Researcher: How does a small helical binder hold a surface where nonpolar strand residues lie among acidic loops? The target is the DNA mismatch repair protein MutT from Streptomyces.

Target: MSRPRIRVAAYVIRRREGAELLVFDHVGMADAGTQVPAGGVEPDEELSRAVLREVAEETGLLTAGVVRPVAVDERPHPRTRQPRTTTFFLLRAPEDTPDAWVHRVRGDGEDAGLTFACRFEALPLRRPLADAQDAWLGNLEL

Starting binder: MAEEGERKLERAIREAREEGNDTFAEIVEFFRDRLRESSGGSERVYREILEILRRIFRYMSPEVKRIMRRVLGL

A model of the two together, with the target as the first chain:
């Protein structure tokens, strides 16, 4: 009955010796798995603005730029089965972005008050991401 | 026909790029490639693509909305 939740997800890439992907883990919740920034699009919000907002909220990174969308994913929520339409974007982070940091999510959202351990991880990944978030890395053409 | 659907997607891509809306063009290119990979681009796959585009439609610029209505019938 409910309409699909419209979401965005971010492949934030930093390039040094090779391509590295911004990922995070929930501090204190190891079974949540490793993830990329992602979240729902707000009313009257364009997709590219939403993905920048989610990166900022979940990681604190303000200096990444949107390059392009790379995929639209129709997989439902793995536990609740809520329909979702998620647009994955390629973003580029400055080379001088820190290798790792800890970020406390602010605001009133569902993640507010959680602590995320953020880091750049070399591609190709050694382990899959939660919620099949790594499904579209092949579309980056790095 | 699926060939007509592919042509409409290609037209939407061209018009989006001419207006400088590369984000929308890339989204439609993703779906145009999906339609091509469906072994003959069935009418069902094309209609599924339109339903997805319709769901994300309101989160796009006015120029994109006009292209979608005029070229894709959305």
């Amino acid at each position: 009955m409910s309409r699909p939740r419209i979401r965005v997800a971010a492949y934030v890439i930093r390039r040094r010796e090779g391509a590295e992907l911004l990922v995070f883990d929930h501090v204190g919740m190891a079974d949540a798995g490793t993830q990329v920034p992602a979240g729902g699009v707000e009313p009257d919000e364009e997709l590219s603005r939403a993905v920048l907002r989610e990166v900022a909220e979940e990681t604190g990174l303000l200096t990444a730029g949107v390059v392009r969308p790379v995929a639209v994913d129709e997989r439902p929520h793995p536990r609740t089965r809520q329909p979702r339409t998620t647009t994955f974007f390629l973003l580029r982070a400055p080379e001088d972005t820190p290798d790792a940091w800890v970020h406390r999510v602010r605001g009133d959202g569902e993640d507010a008050g959680l602590t995320f351990a953020c880091r750049f991880e070399a591609l190709p990944l050694r382990r899959p991401l939660a919620d099949a978030q790594d499904a579209w890395l092949g579309n980056l053409e790095l | 026909m699926a060939e007509e659907g592919e042509r409409k997607l290609e037209r939407a891509i061209r018009e989006a790029r001419e207006e400088g809306n590369d984000t929308f063009a890339e989204i439609v290119e993703f779906f145009r490639d999906r339609l091509r990979e469906s072994s003959g681009g069935s009418e069902r796959v094309y209609r599924e693509i339109l339903e997805i585009l319709r769901r994300i439609f309101r989160y796009m610029s006015p120029e994109v909305k006009r292209i979608m209505r005029r070229v894709l019938g959305l």

Modeller: Its second helix lies along the target's P69 to V72, while its third helix and the following loop reach P4, I6, L47 and E74. All structures and binding effects here are computed predictions, not measurements. Below, replaced residues are the binder's, and their partners are the target's.

Researcher: The first trial is R55Y+R58P+Y59H. R55 touches P4, pairs with E74 and hydrogen-bonds to T85. R58 has no steady partner, and Y59 rests on I6, V41 and L47. Would binding suffer?

Modeller: No, it is predicted to improve, making this the working design. Y55 lies against R3 and P4, P58 stays free, and H59 keeps the tyrosine's partners while hydrogen-bonding to the E45 backbone. The binder's R34 takes over the E74 salt bridge, and its I56 shifts from I6 to L47 and T85. Histidine may suit this partly polar spot, though the credit is shared.

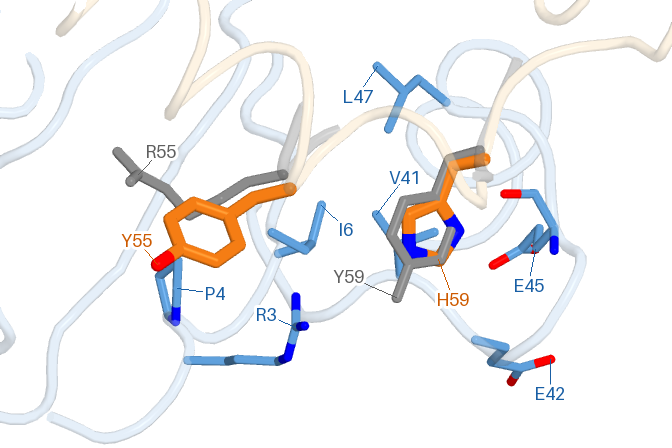
Y59H and R55Y near target P4, I6 and E45, with old side chains gray, new ones orange and target residues blue. Throughout, dashed lines are the polar contacts of just the one model drawn; some don't hold up in repeat predictions, and the text doesn't count them.

Researcher: Would T23I+I52T bind weaker or stronger? T23 touches P69, and I52 touches E74.

Modeller: Stronger, the prediction says, and both carry forward. I23 offers P69 a more nonpolar surface, and T52 adds a hydrogen bond to E74. Each plausibly matches its partner better.

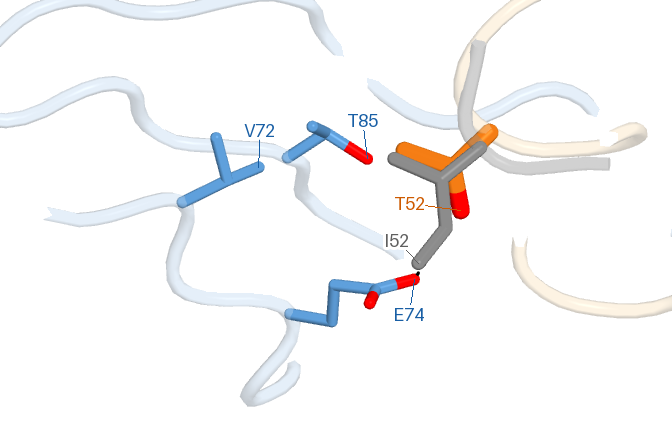
I52T near target V72, E74 and T85.

Researcher: E26 rests on P69, I56 on T85, and H59 on I6, V41 and L47. Would E26L+I56E+H59K tighten or loosen the grip?

Modeller: Loosen it greatly, with no reliable pose predicted. Putting charges at two packed positions may be costly.

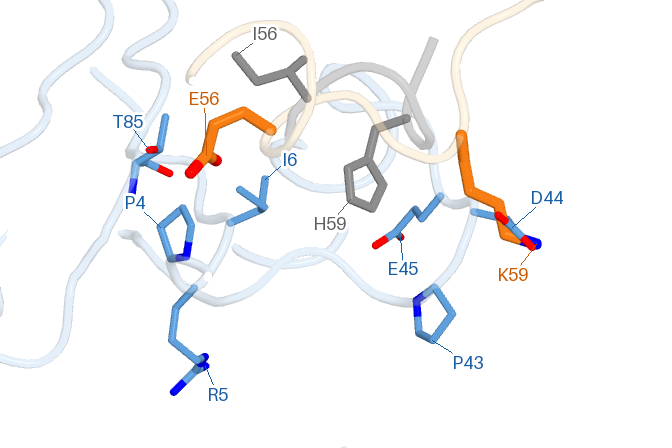
H59K and I56E overlaid on the earlier pose, near target I6, E45 and T85.

Researcher: How does E26Q+F30Y+P58K change affinity? E26 touches P69, F30 covers A71, V72 and W136, and P58 grazes D44.

Modeller: Predicted affinity drops sharply, and the binder's placement is uncertain. Tyrosine's hydroxyl might fit the nonpolar patch poorly, but any replacement could be responsible.

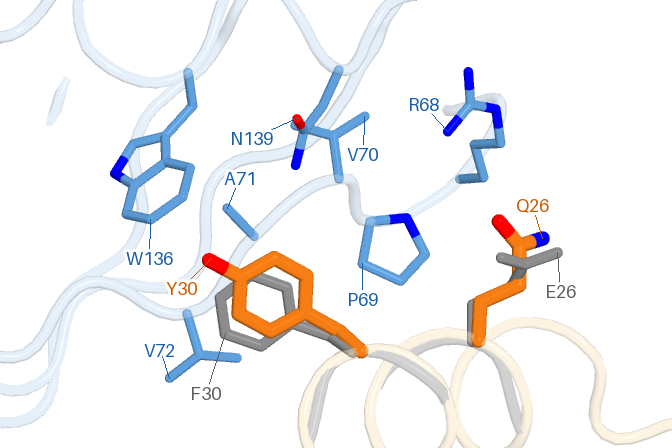
F30Y and E26Q overlaid on the earlier pose, near target P69, A71 and W136.

Researcher: Suppose F31Y+H59M+S61M were present. F31 sits on V72, H59 bonds to the E45 backbone, and S61 brushes E46. Is this a poorer binder?

Modeller: Yes, far poorer in the model, with no convincing pose. Methionine cannot reproduce histidine's hydrogen bond, which may contribute.

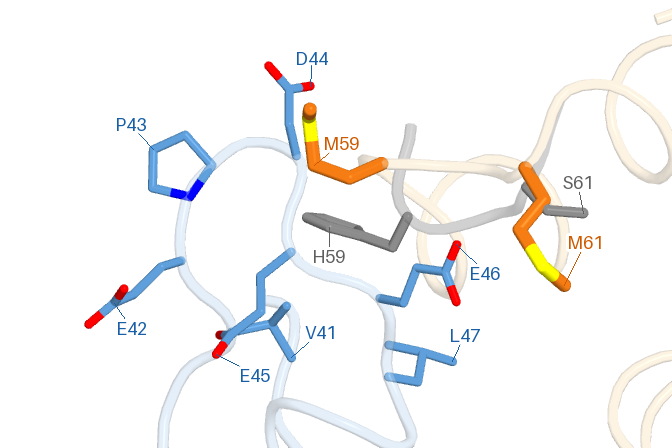
H59M and S61M overlaid on the earlier pose, near target E45, E46 and L47.

Researcher: T52 bonds to E74, and I56 leans on T85. Would T52R+I56Q bind weaker or stronger?

Modeller: Much weaker is the prediction, and no arrangement is dependable. Arginine could pair with glutamate in principle, but may be too long here, while glutamine gives up nonpolar bulk.

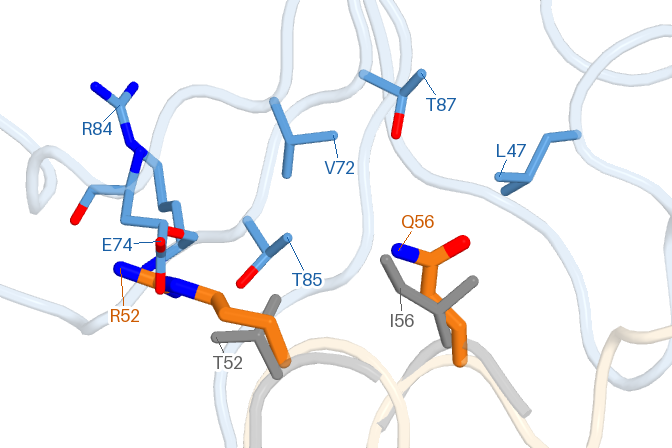
I56Q and T52R overlaid on the earlier pose, near target E74 and T85.

Researcher: I27 packs against P69, and R34 pairs with E74. Would I27M+R34S tighten or loosen the hold?

Modeller: It is expected to loosen. M27 only skims L47, P69, V72 and T87, and S34 has no lasting partner. Slacker packing and the missing salt bridge could both matter.

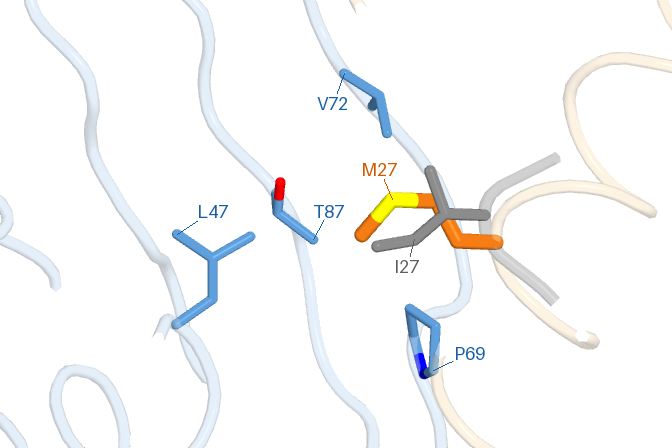
I27M near target L47, P69, V72 and T87.

Researcher: How does F30V+Y55K affect affinity? F30 covers A71, V72 and W136, and Y55 meets R3 and P4.

Modeller: Computed affinity falls steeply. V30 merely grazes V70, perhaps too short to cover the patch. K55 keeps P4 and pairs with E74, but the binder's R34 loses that partner, so one salt bridge just replaces another.

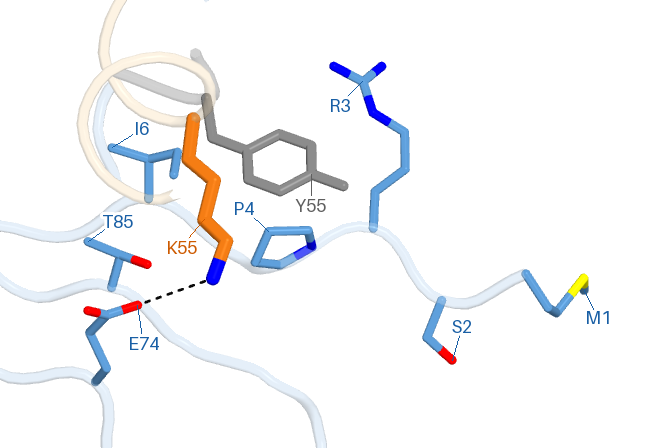
Y55K near target R3, P4 and E74.

Researcher: Suppose I27L+T52S+Y55I were present, where the old residues touch P69, E74, and R3 and P4, respectively. Would binding suffer?

Modeller: Yes, severely by prediction, with no trustworthy pose. The first two replacements are conservative, yet both remove branching next to the backbone, and the third removes a flat ring. Shape may matter as much as polarity.

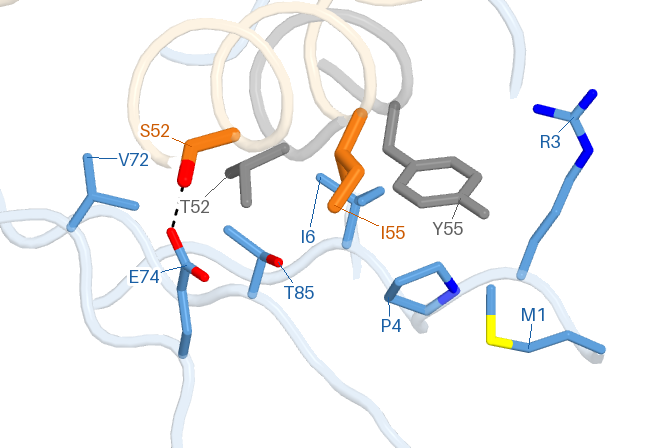
Y55I and T52S near target R3, P4 and E74.

Researcher: Would E26D+F30S bind weaker or stronger? E26 meets P69, and F30 meets A71, V72 and W136.

Modeller: Far weaker, according to the model. D26 still reaches P69, but S30 touches nothing steadily, so lost nonpolar coverage is the likelier cause.

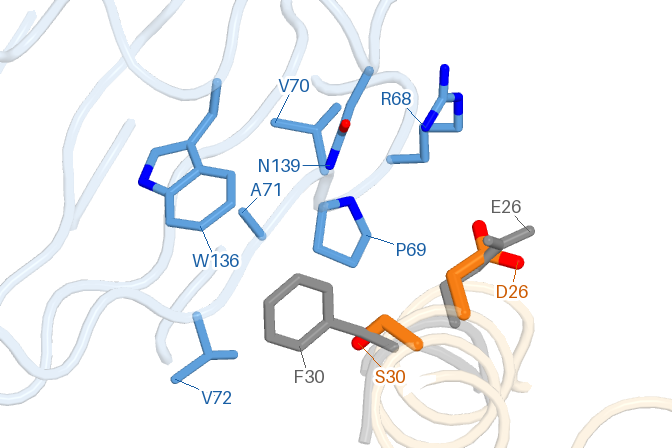
F30S and E26D near target P69, A71, V72 and W136.

Researcher: I27 lies on P69, and F31 on V72. Would I27R+F31R tighten or loosen the grip?

Modeller: The predicted grip loosens greatly, leaving no credible pose. Burying charges against proline and valine probably costs hydration with little in return.

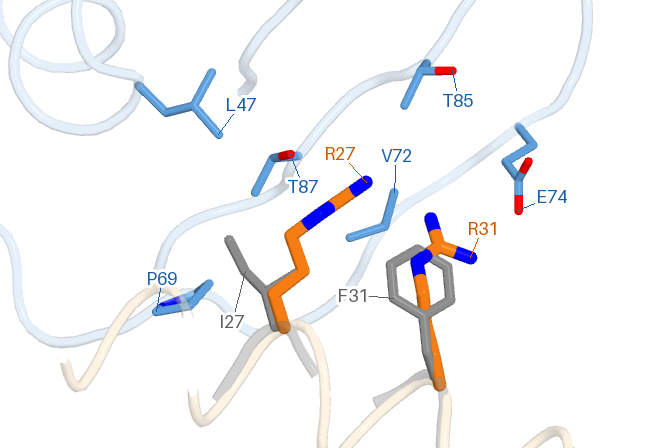
I27R and F31R overlaid on the earlier pose, near target P69 and V72.

Researcher: How does F30M+Y55M+P58N change affinity? F30 covers A71, V72 and W136, Y55 meets R3 and P4, and P58 brushes D44.

Modeller: It lowers predicted affinity. M30 shifts to P69, V70 and A71, M55 keeps only P4, and N58 grazes R3. The binder's I23 gains F89, but its H59 loses L47. Thinner packing around the third helix and loop may be the cost.

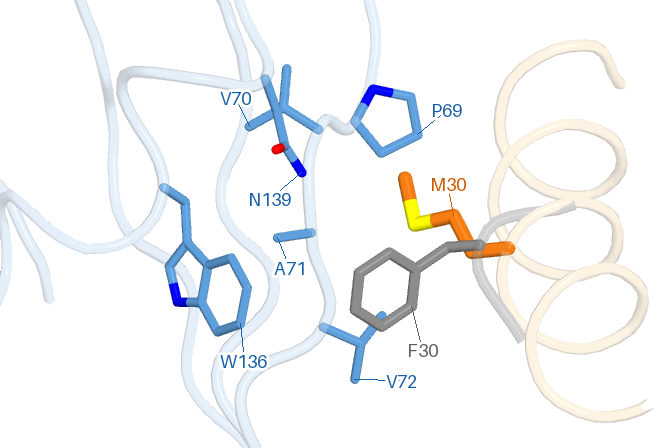
F30M near target P69, V70 and A71.

Researcher: Suppose I23V+Y55R+H59Y were present. I23 touches P69, Y55 touches R3 and P4, and H59 touches I6, V41, E45 and L47. Is this a poorer binder?

Modeller: Yes, as modelled, and it docks differently. V23 meets I6, Y59 meets W136, and R55 pairs with E141 and makes a backbone hydrogen bond to N139. Restoring the starting residues at 55 and 59 may weaken what holds the earlier orientation.

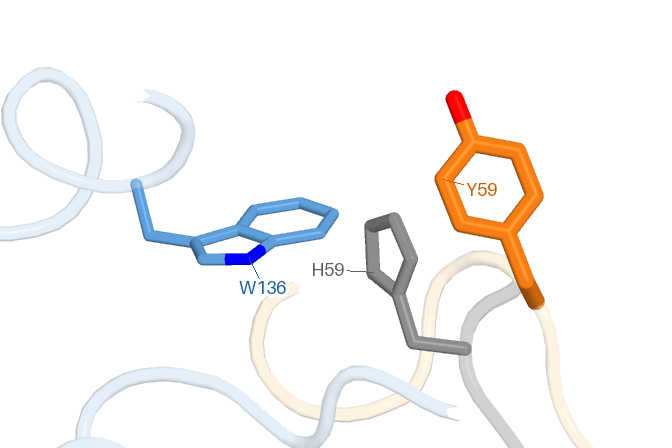
H59Y near target W136, with the old binder laid onto the new pose.

Researcher: D33, on the second helix, has no steady partner. Would D33N bind weaker or stronger?

Modeller: Stronger, in the prediction, so it joins the working design. N33 has no steady partner either, so contacts do not explain the gain. Removing a negative charge might help near an acidic surface.

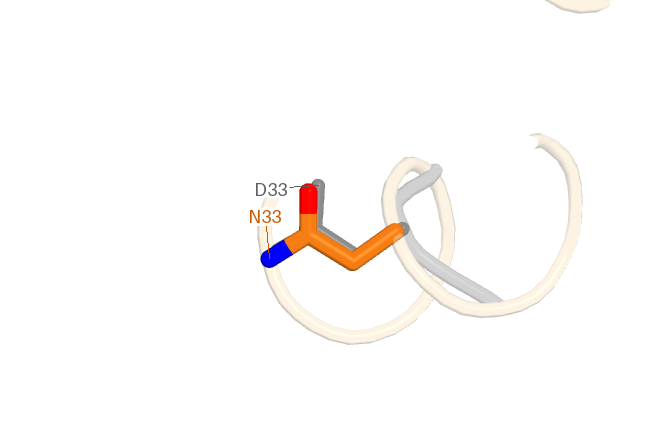
D33N, with no target residue close enough to draw.

Researcher: I56 now grazes T85, and M60 grazes L47. H59 keeps its partners and adds a backbone hydrogen bond with L47. Would I56V+H59F+M60Y tighten or loosen the hold?

Modeller: It is predicted to loosen drastically, with no settled pose. Phenylalanine supplies a ring but cannot bond to the E45 backbone, and the neighboring replacements may also disturb the fit.

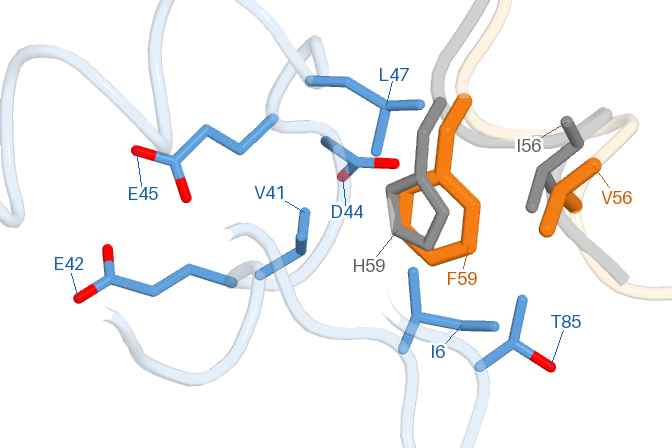
H59F and I56V near target I6, E45, L47 and T85.

Researcher: How does F30I+G41D+F57K change affinity? F30 covers A71, V72 and W136, while G41 and F57 lack steady partners.

Modeller: Predicted affinity rises, and all three are kept. I30 lies on P69, V70 and A71, while D41 and K57 make no lasting contact. Isoleucine may combine enough reach with a firm shape, but methionine found the same partners in a weaker variant, so the other replacements could matter.

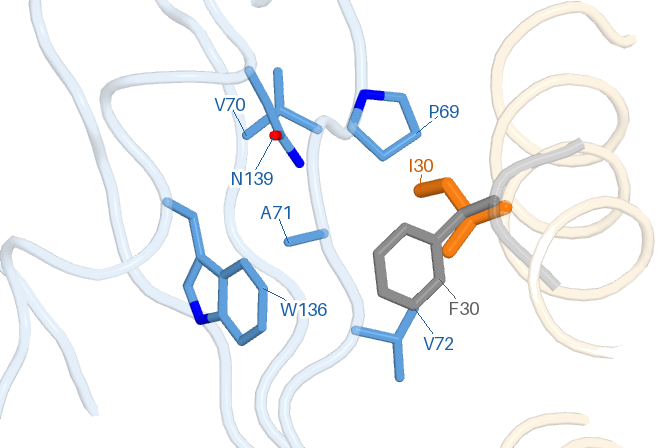
F30I near target P69, V70 and A71.

Researcher: Which design is best overall?

Modeller: This one, predicted to bind far better than the start, with a confidently modelled interface. It carries T23I+F30I+D33N+G41D+I52T+R55Y+F57K+R58P+Y59H.

Final binder: MAEEGERKLERAIREAREEGNDIFAEIVEIFRNRLRESSGDSERVYREILETLRYIKPHMSPEVKRIMRRVLGL

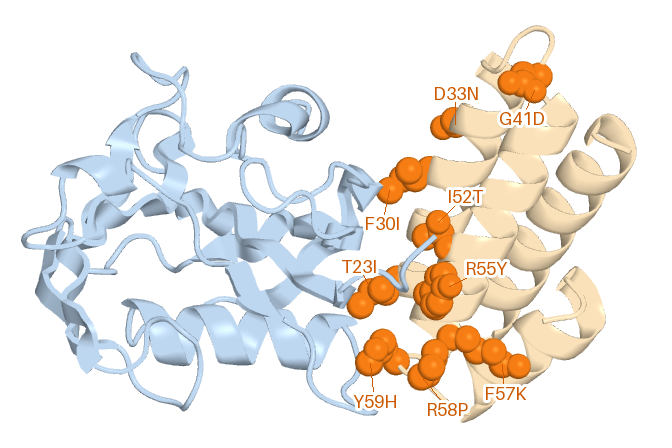
The final complex, target pale blue and binder pale orange, with side chains that differ from the start as orange spheres.

Researcher: What does this target want from a binder?

Modeller: The predictions favor nonpolar side chains along the target's P69 to V72: isoleucine at binder positions 23, 27 and 30, and phenylalanine at 31, with E26 alongside. They favor R34 and T52 as polar partners for the target's E74, Y55 against its R3 and P4, and H59 packing on I6, V41 and L47 while bonding to the E45 backbone. They argue against charges at 27, 31 or 56, small side chains at 30, and giving up the histidine at 59. Most replacements come in groups, so these preferences remain inferences.